# A Nanobody Against a Cold-Shock Domain Protein

An exposed phenylalanine lies at the heart of this site, on a β-strand of the target, a cold-shock domain (CSD)-containing protein. Two more phenylalanines accompany it, and lysines, arginines and an aspartate border the patch. All structures and binding effects here are computed, not measured, and may be mistaken.

Target sequence: MTTGTVKKLVSDRGFGFITADDGKDYFFHRDGLDRSLDFDRLSGGEKVTFEVESSPRGPRAAKVSAA

Starting nanobody: EVQLLESGGGLVQAGDSLRLSCAASGRTFSAYAMGWFRQAPGKEREFVAAISLSDGSTYYADSVKGRFTISRDNAKNTVYLQMNSLKPEDTAIYYCAAIPTDDPDFFRESSAYLYWGQGTQVTVSS

Predicted structure:
Amino acid sequence: MTTGTVKKLVSDRGFGFITADDGKDYFFHRDGLDRSLDFDRLSGGEKVTFEVESSPRGPRAAKVSAA
Amino acid sequence: EVQLLESGGGLVQAGDSLRLSCAASGRTFSAYAMGWFRQAPGKEREFVAAISLSDGSTYYADSVKGRFTISRDNAKNTVYLQMNSLKPEDTAIYYCAAIPTDDPDFFRESSAYLYWGQGTQVTVSS
């Protein structure tokens, strides 16, 4: 369980980035949001919790929920 | 956060070579794939080259393939762009950029990159 803040959104492509509290940056896709969050309502600056998921394309944020 | 600083630009003749450097500071450099983009006056910023964070795979725009080579030195936190056989069409401000994913579908998209340098001017006279 990792805590961070939504840093940047590329809304027309359905993805964004979270900066974790330790300063590390993570990619997330809209499909990685928990149902408690609506990608179309994100604007940057939201506090979130998430899991770091390994993938062939590098780590990403998954199960992203409001903190 | 990562701070990026490009250097090595200048004025050269068609057919010459230049090597651009991009020094990174702040966060761990090896956590990012790196890209070079360029922007000529009155045009959109366009993809030039990218290098993977994990295995060093390289990607190039068709217009530079065979002439430009991207490389990285993680010990020096630096990415390089070797530009050979320069043409007047290569004239632009060249930008270094960082993205925290290794998915090559995003390497060509300037909007996906999180950190950007200030740019270095390359001018190729005919």

Numbering runs sequentially along each chain and follows no antibody scheme. The central phenylalanine is the target's F17, and its companions are F15 and F27. The binder covers them with CDR3, which includes positions 99 to 115, while CDR1 reaches target G23 and D25. Each candidate is made from the reference, the best design so far, and compared with it.

## T101→Y

The T101→Y form of the binder is predicted to grip the target far more tightly. Threonine at this CDR3 position touches only target F27. Tyrosine keeps that contact, lies against target R57 and R60, and hydrogen-bonds to R60. An aromatic ring with a polar tip plausibly suits a spot where phenylalanine meets arginines. Although binder R27 and E109 lose some packing, this candidate becomes the reference.

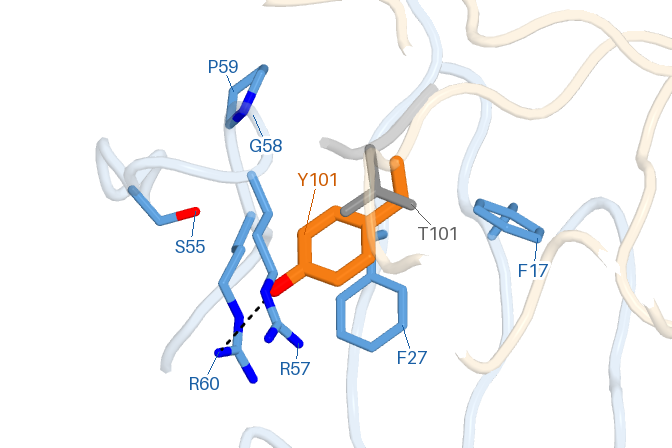
T101→Y, with the old side chain in gray, the new in orange, and target residues including F27, R57 and R60 in blue. Throughout, dashed lines are the polar contacts of just the one model drawn; the text follows the consensus of the predictions, so the two can differ.

## Y113→W/L114→P

For Y113→W/L114→P, predicted binding is greatly weakened relative to the reference. Position 113 keeps its backbone hydrogen bond to target K8. Leucine 114 nestles among target K7, K8, F17 and D25, whereas proline reaches only K8 and F17. The lost packing, or proline's constraint on the backbone, may be responsible, though the tryptophan could share the blame.

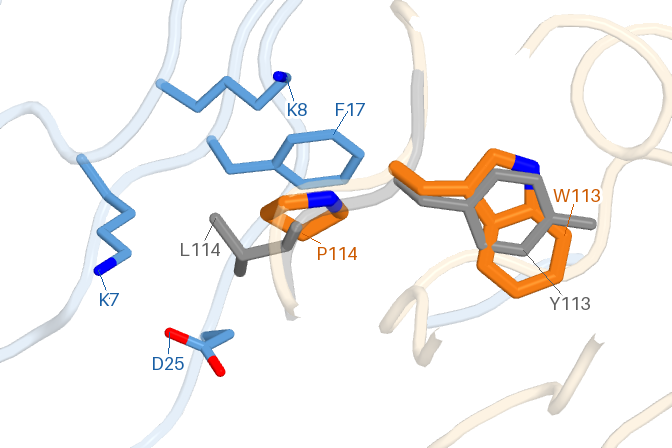
Y113→W/L114→P beside target K7, K8, F17 and D25.

## L114→A

Here L114→A is under test, and the result is expected to be a far looser binder than the reference. Alanine still meets target F17 but no longer reaches K7, K8 or D25. This single change suggests that leucine's branched end matters, probably by covering the hydrocarbon stems of the lysines beside the aromatic ring.

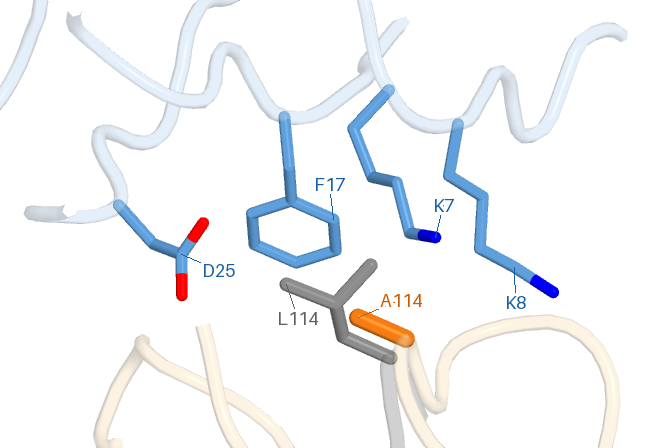
L114→A among target K7, K8, F17 and D25.

## L114→F/Y115→W

The L114→F/Y115→W form is modelled as holding the target much less tightly. Phenylalanine touches the same target residues as leucine, while tryptophan stays against target D25 but lacks the tyrosine's hydrogen bond to it. The missing bond is one possible cost, and a poorer fit of the flat ring at 114 is another.

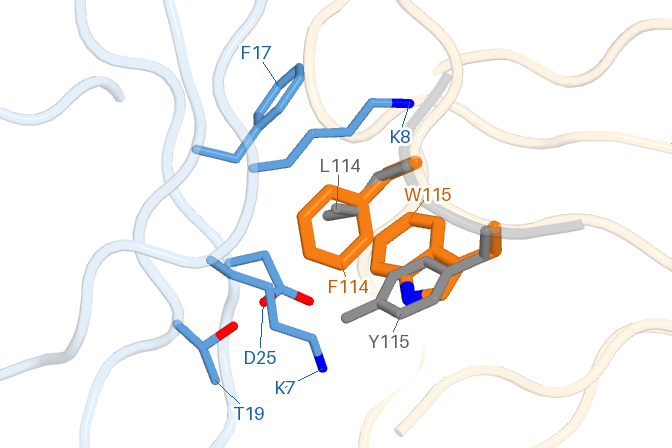
L114→F/Y115→W with target K7, K8, F17, T19 and D25.

## D102→L/D103→Q

With D102→L/D103→Q, computed binding falls far below that of the reference. Both binder aspartates lie against R57, in a target loop, and D103 forms a salt bridge with it. Leucine retains only the backbone hydrogen bond to R57. Glutamine turns to target F15 and F27, and binder F106 loses contact with F27. Removing negative charge beside an arginine is a likely penalty, even though binder P104 now touches R57.

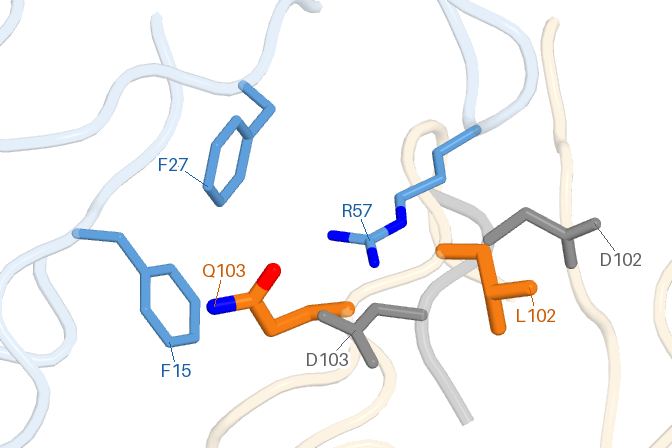
D102→L/D103→Q near target F15, F27 and R57.

## Y101→G

The change Y101→G yields what is predicted to be a much looser binder. With no side chain, glycine only grazes target R57, giving up the packing on F27 and R60 and the hydrogen bond to R60. Binder D102 also loses its packing against R57. Added loop flexibility may compound these losses.

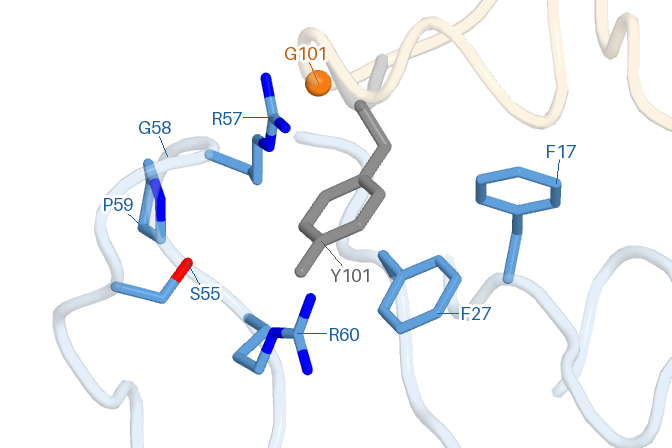
Y101→G with target F27, R57, R60 and their neighbours.

## Y101→H

The Y101→H form is expected to grip the target less tightly than the reference. Histidine preserves the contacts with target F27 and R57 but neither touches nor hydrogen-bonds to R60. The penalty is smaller than with glycine, which suggests that a ring supplies part of the benefit and tyrosine's reach to R60 adds more.

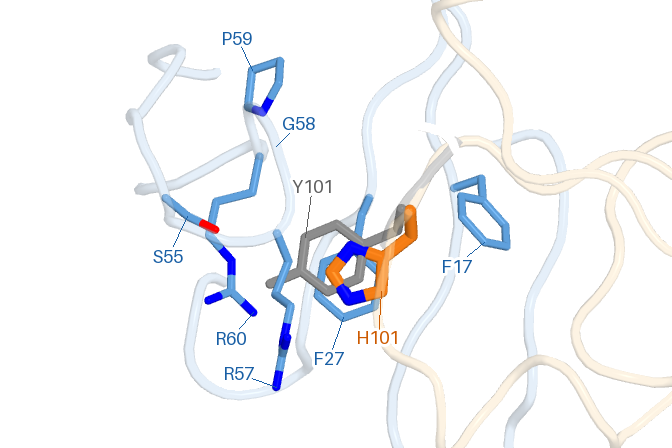
Y101→H beside target F27, R57 and R60.

## I99→W/D103→Y

For I99→W/D103→Y, the prediction is sharply weakened binding. Tryptophan adds target F15 to the F17 contact that isoleucine makes. Tyrosine trades the salt bridge with target R57 for packing on F15 and F27, and binder F106 again loses F27. The new rings may compete for a surface that is already covered, but neither change is tested alone.

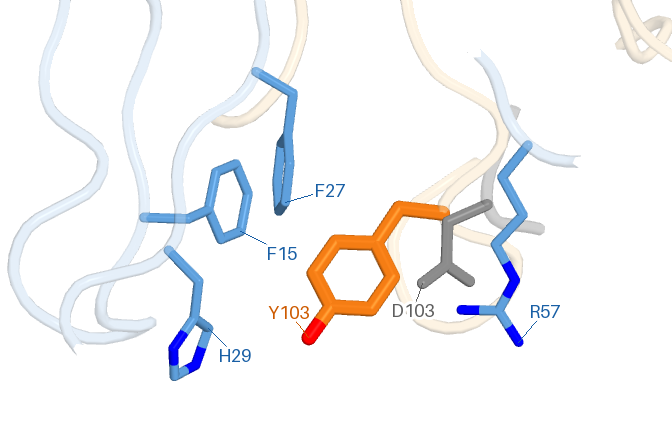
D103→Y with target F15, F27, H29 and R57.

## D102→L/S111→T

The candidate carrying D102→L/S111→T is computed to be a far looser binder than the reference. Threonine keeps the serine's backbone hydrogen bond to target K8. Leucine keeps the backbone bond to target R57 but stops packing against it. Binder D103, though unchanged, loses its salt bridge to R57, and binder F106 leaves target F27. D102 may therefore help hold the surrounding loop in position.

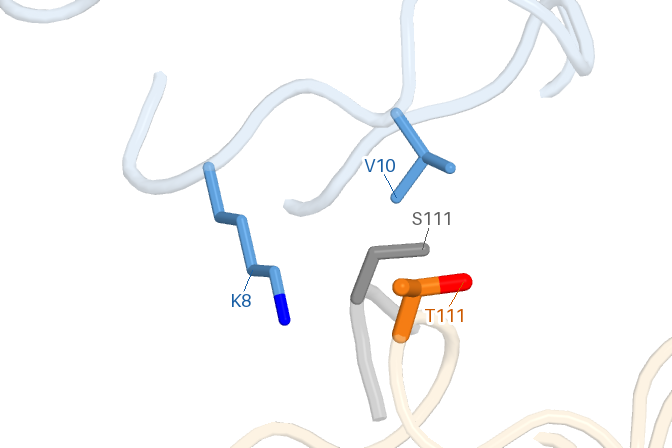
S111→T beside target K8 and V10.

## P100→W/Y101→M

The P100→W/Y101→M form is predicted to hold the target far less tightly. In the reference, proline rests on target F17 and D25, and tyrosine spans F27, R57 and R60. The candidate cannot be placed reliably on the target, so its contacts are unknown. Replacing a compact, rigid proline with tryptophan could disturb the loop, but that is conjecture.

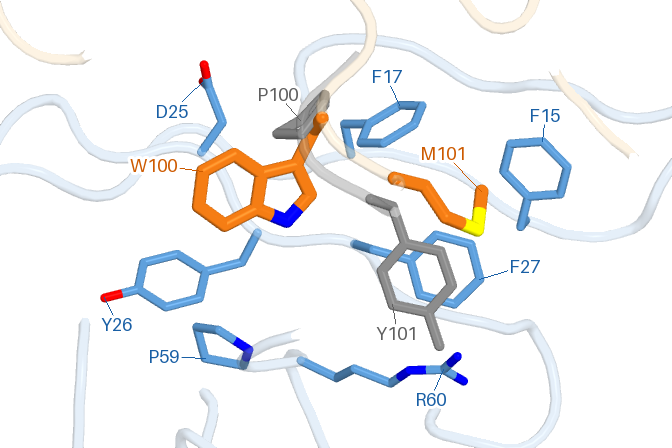
P100→W/Y101→M with target F17, D25, F27 and R60.

## Y32→W

With Y32→W, modelled binding is weakened relative to the reference. This CDR1 tyrosine hydrogen-bonds to target D25, which tryptophan hardly reaches. New contacts made by binder R27 and Y101 do not make up the difference. The carboxylate seems better served by a well-placed hydroxyl than by a larger ring.

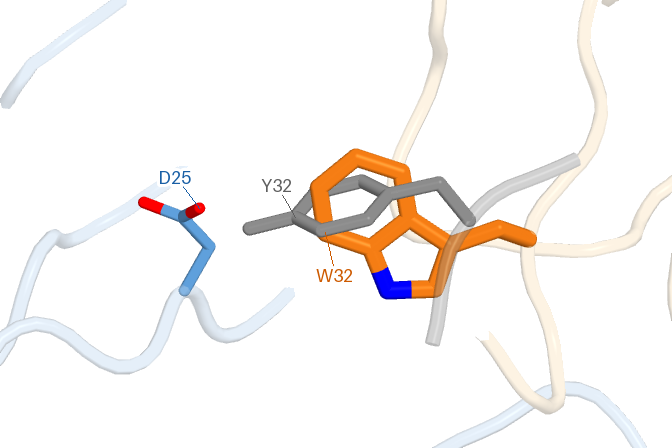
Y32→W next to target D25.

## S111→G

When S111→G is evaluated, the result is predicted to be about as tight a binder as the reference. The hydrogen bond from this position to target K8 uses the backbone and survives in glycine, so the serine side chain appears dispensable. With no clear gain, the reference still carries T101→Y alone.

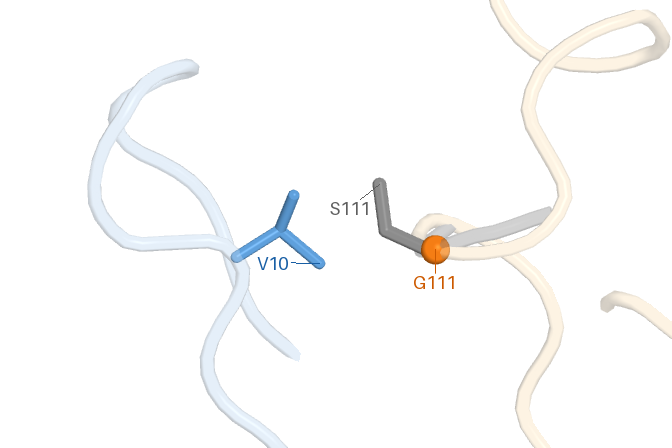
S111→G next to target V10.

## D102→Q/D105→W

The D102→Q/D105→W form is computed to grip the target much less tightly. Glutamine preserves both the backbone hydrogen bond and the packing with target R57, and position 105 only brushes target R13 before and after. The contacts do not explain the loss. One possibility is that removing two negative charges weakens longer-range attraction to this basic surface.

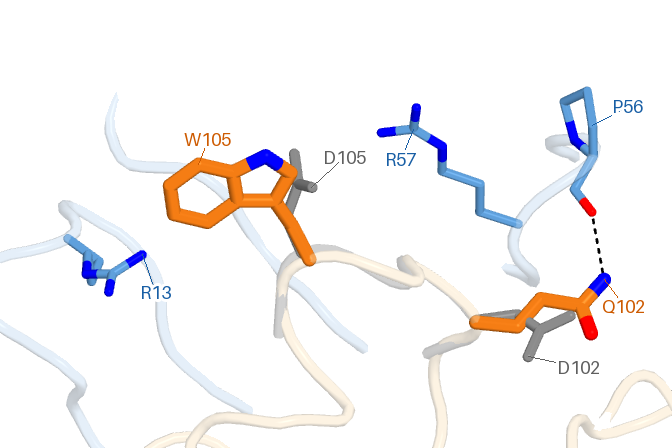
D102→Q/D105→W with target R13, P56 and R57.

## A112→I/Y113→D

For A112→I/Y113→D, expected binding drops steeply relative to the reference. Alanine 112 lies against target F15, and the backbone at 113 bonds to target K8. No dependable model of the new complex emerges, so the loss cannot be traced to either the branched isoleucine or the removal of the aromatic ring.

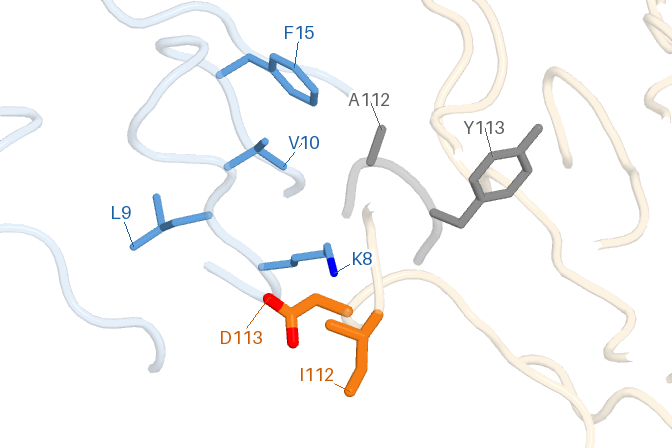
A112→I/Y113→D laid onto the earlier design's pose, with target K8, L9, V10 and F15.

## A31→R/Y113→F

The pair A31→R/Y113→F gives what is predicted to be a tighter binder than the reference. Alanine 31, in CDR1, has no lasting contact with the target, whereas arginine lies along target K24 and hydrogen-bonds to the backbone of D25. Phenylalanine 113 keeps the backbone bond to target K8. The new contacts belong to the arginine, although the phenylalanine may also contribute. Both changes join T101→Y in the reference.

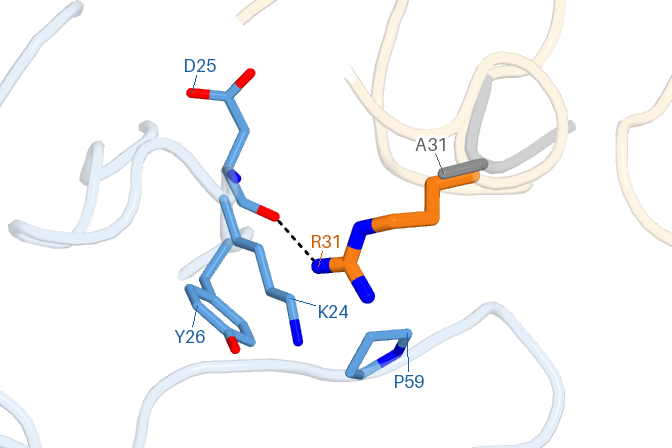
A31→R with target K24, D25, Y26 and P59.

## Y101→M/Y115→W

The Y101→M/Y115→W form is expected to hold the target far less tightly. Methionine touches target F27 but loses the tyrosine's packing on R57 and hydrogen bond to R60. This time tryptophan 115 keeps a hydrogen bond to target D25 and also reaches K7. The visible losses are at 101, yet both candidates with W115 fare badly, so a cost there remains possible.

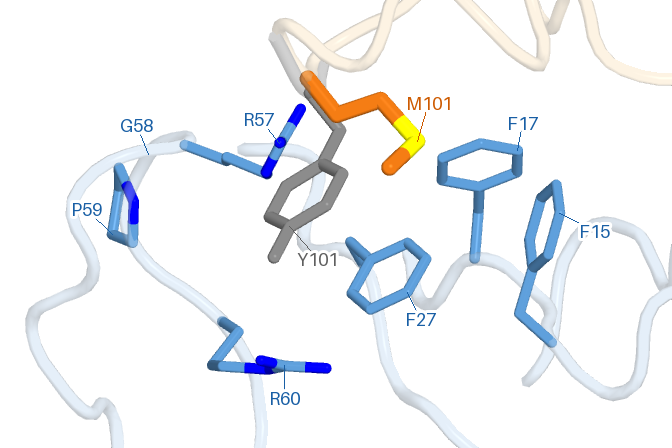
Y101→M among target residues including F27, R57 and R60.

## R31→K

With R31→K, predicted binding is weakened relative to the reference. Lysine has the same charge but makes no persistent contact, losing both the packing on target K24 and the bond to the D25 backbone. Positive charge alone thus seems insufficient. Arginine's longer reach and flat guanidinium group, rich in hydrogen-bond donors, probably suit this strand better.

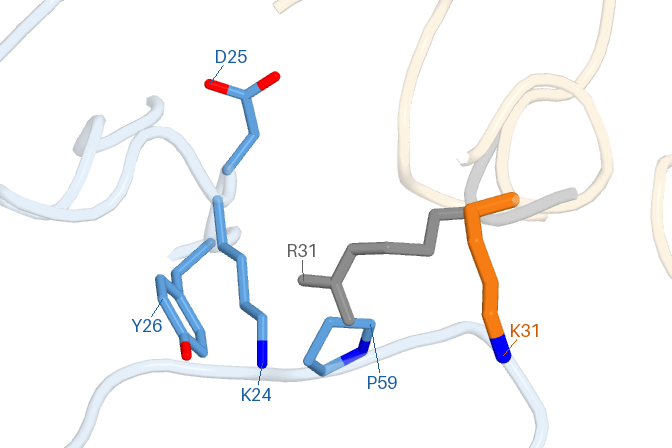
R31→K beside target K24, D25, Y26 and P59.

## S30→Y/A112→F

The candidate with S30→Y/A112→F is modelled as a tighter binder than the reference. Position 30, in CDR1, makes no stable target contact as either residue. At 112, alanine touches only target F15, while phenylalanine spreads across V10, R13 and F15. Binder F106 loses contact with target R13, and binder R31 sits near the like charge of target K24. Broader nonpolar packing is a plausible source of the gain, though an indirect effect of Y30 is not excluded. Both changes are kept.

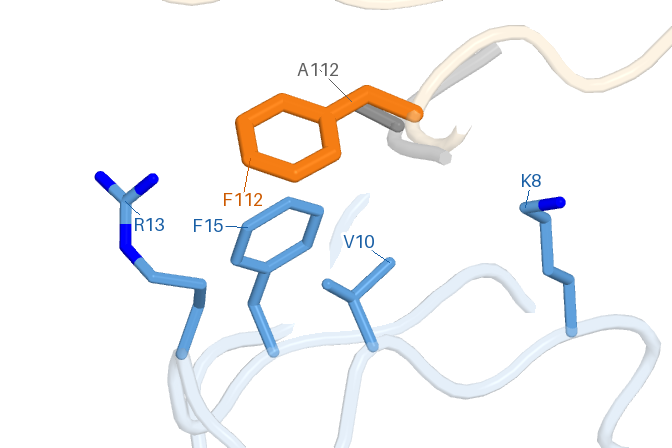
A112→F with target K8, V10, R13 and F15.

## The resulting design

The best design overall is S30→Y/A31→R/T101→Y/A112→F/Y113→F. It is predicted to bind far better than the starting nanobody, and its interface is modelled with confidence. In that model, the binder's framework residue E1 also forms a salt bridge with target K7 and contacts T19, G23 and D25.

Final sequence: EVQLLESGGGLVQAGDSLRLSCAASGRTFYRYAMGWFRQAPGKEREFVAAISLSDGSTYYADSVKGRFTISRDNAKNTVYLQMNSLKPEDTAIYYCAAIPYDDPDFFRESSFFLYWGQGTQVTVSS

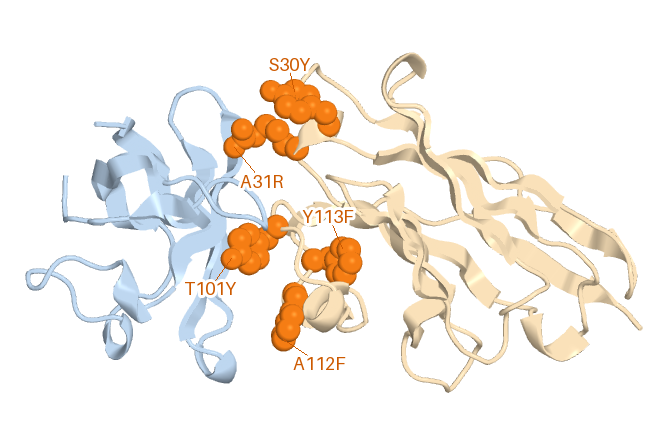
The whole final complex, with the target in pale blue, the binder in pale orange, and side chains that differ from the start as orange spheres.

## What this target wants

The predictions favor a binder that covers the target's three phenylalanines with nonpolar side chains and meets their charged border with well-placed polar groups. Binder I99, P100 and L114 cover target F17, while binder Y101, F106 and F112 cover F15 and F27 between them.

Single changes give the firmest guidance. Binder position 101 favors tyrosine, a ring that reaches target R60 with a hydrogen bond, and 114 favors the bulk of leucine. In CDR1, tyrosine at 32 and arginine at 31 both hydrogen-bond to target D25. Position 111 acts through its backbone and tolerates glycine. Paired changes suggest, less certainly, keeping aspartates at 102 and 103 beside target R57, tyrosine at 115 beside D25, and phenylalanine at 112.

The predictions disfavor shrinking the side chains at 101 or 114, stripping acidic residues from CDR3, and treating similar residues as interchangeable, as with lysine at 31 or tryptophan at 32. Added bulk accompanies better predicted binding where it replaces a small residue and extends its contacts, and is best avoided where it costs a hydrogen bond or salt bridge.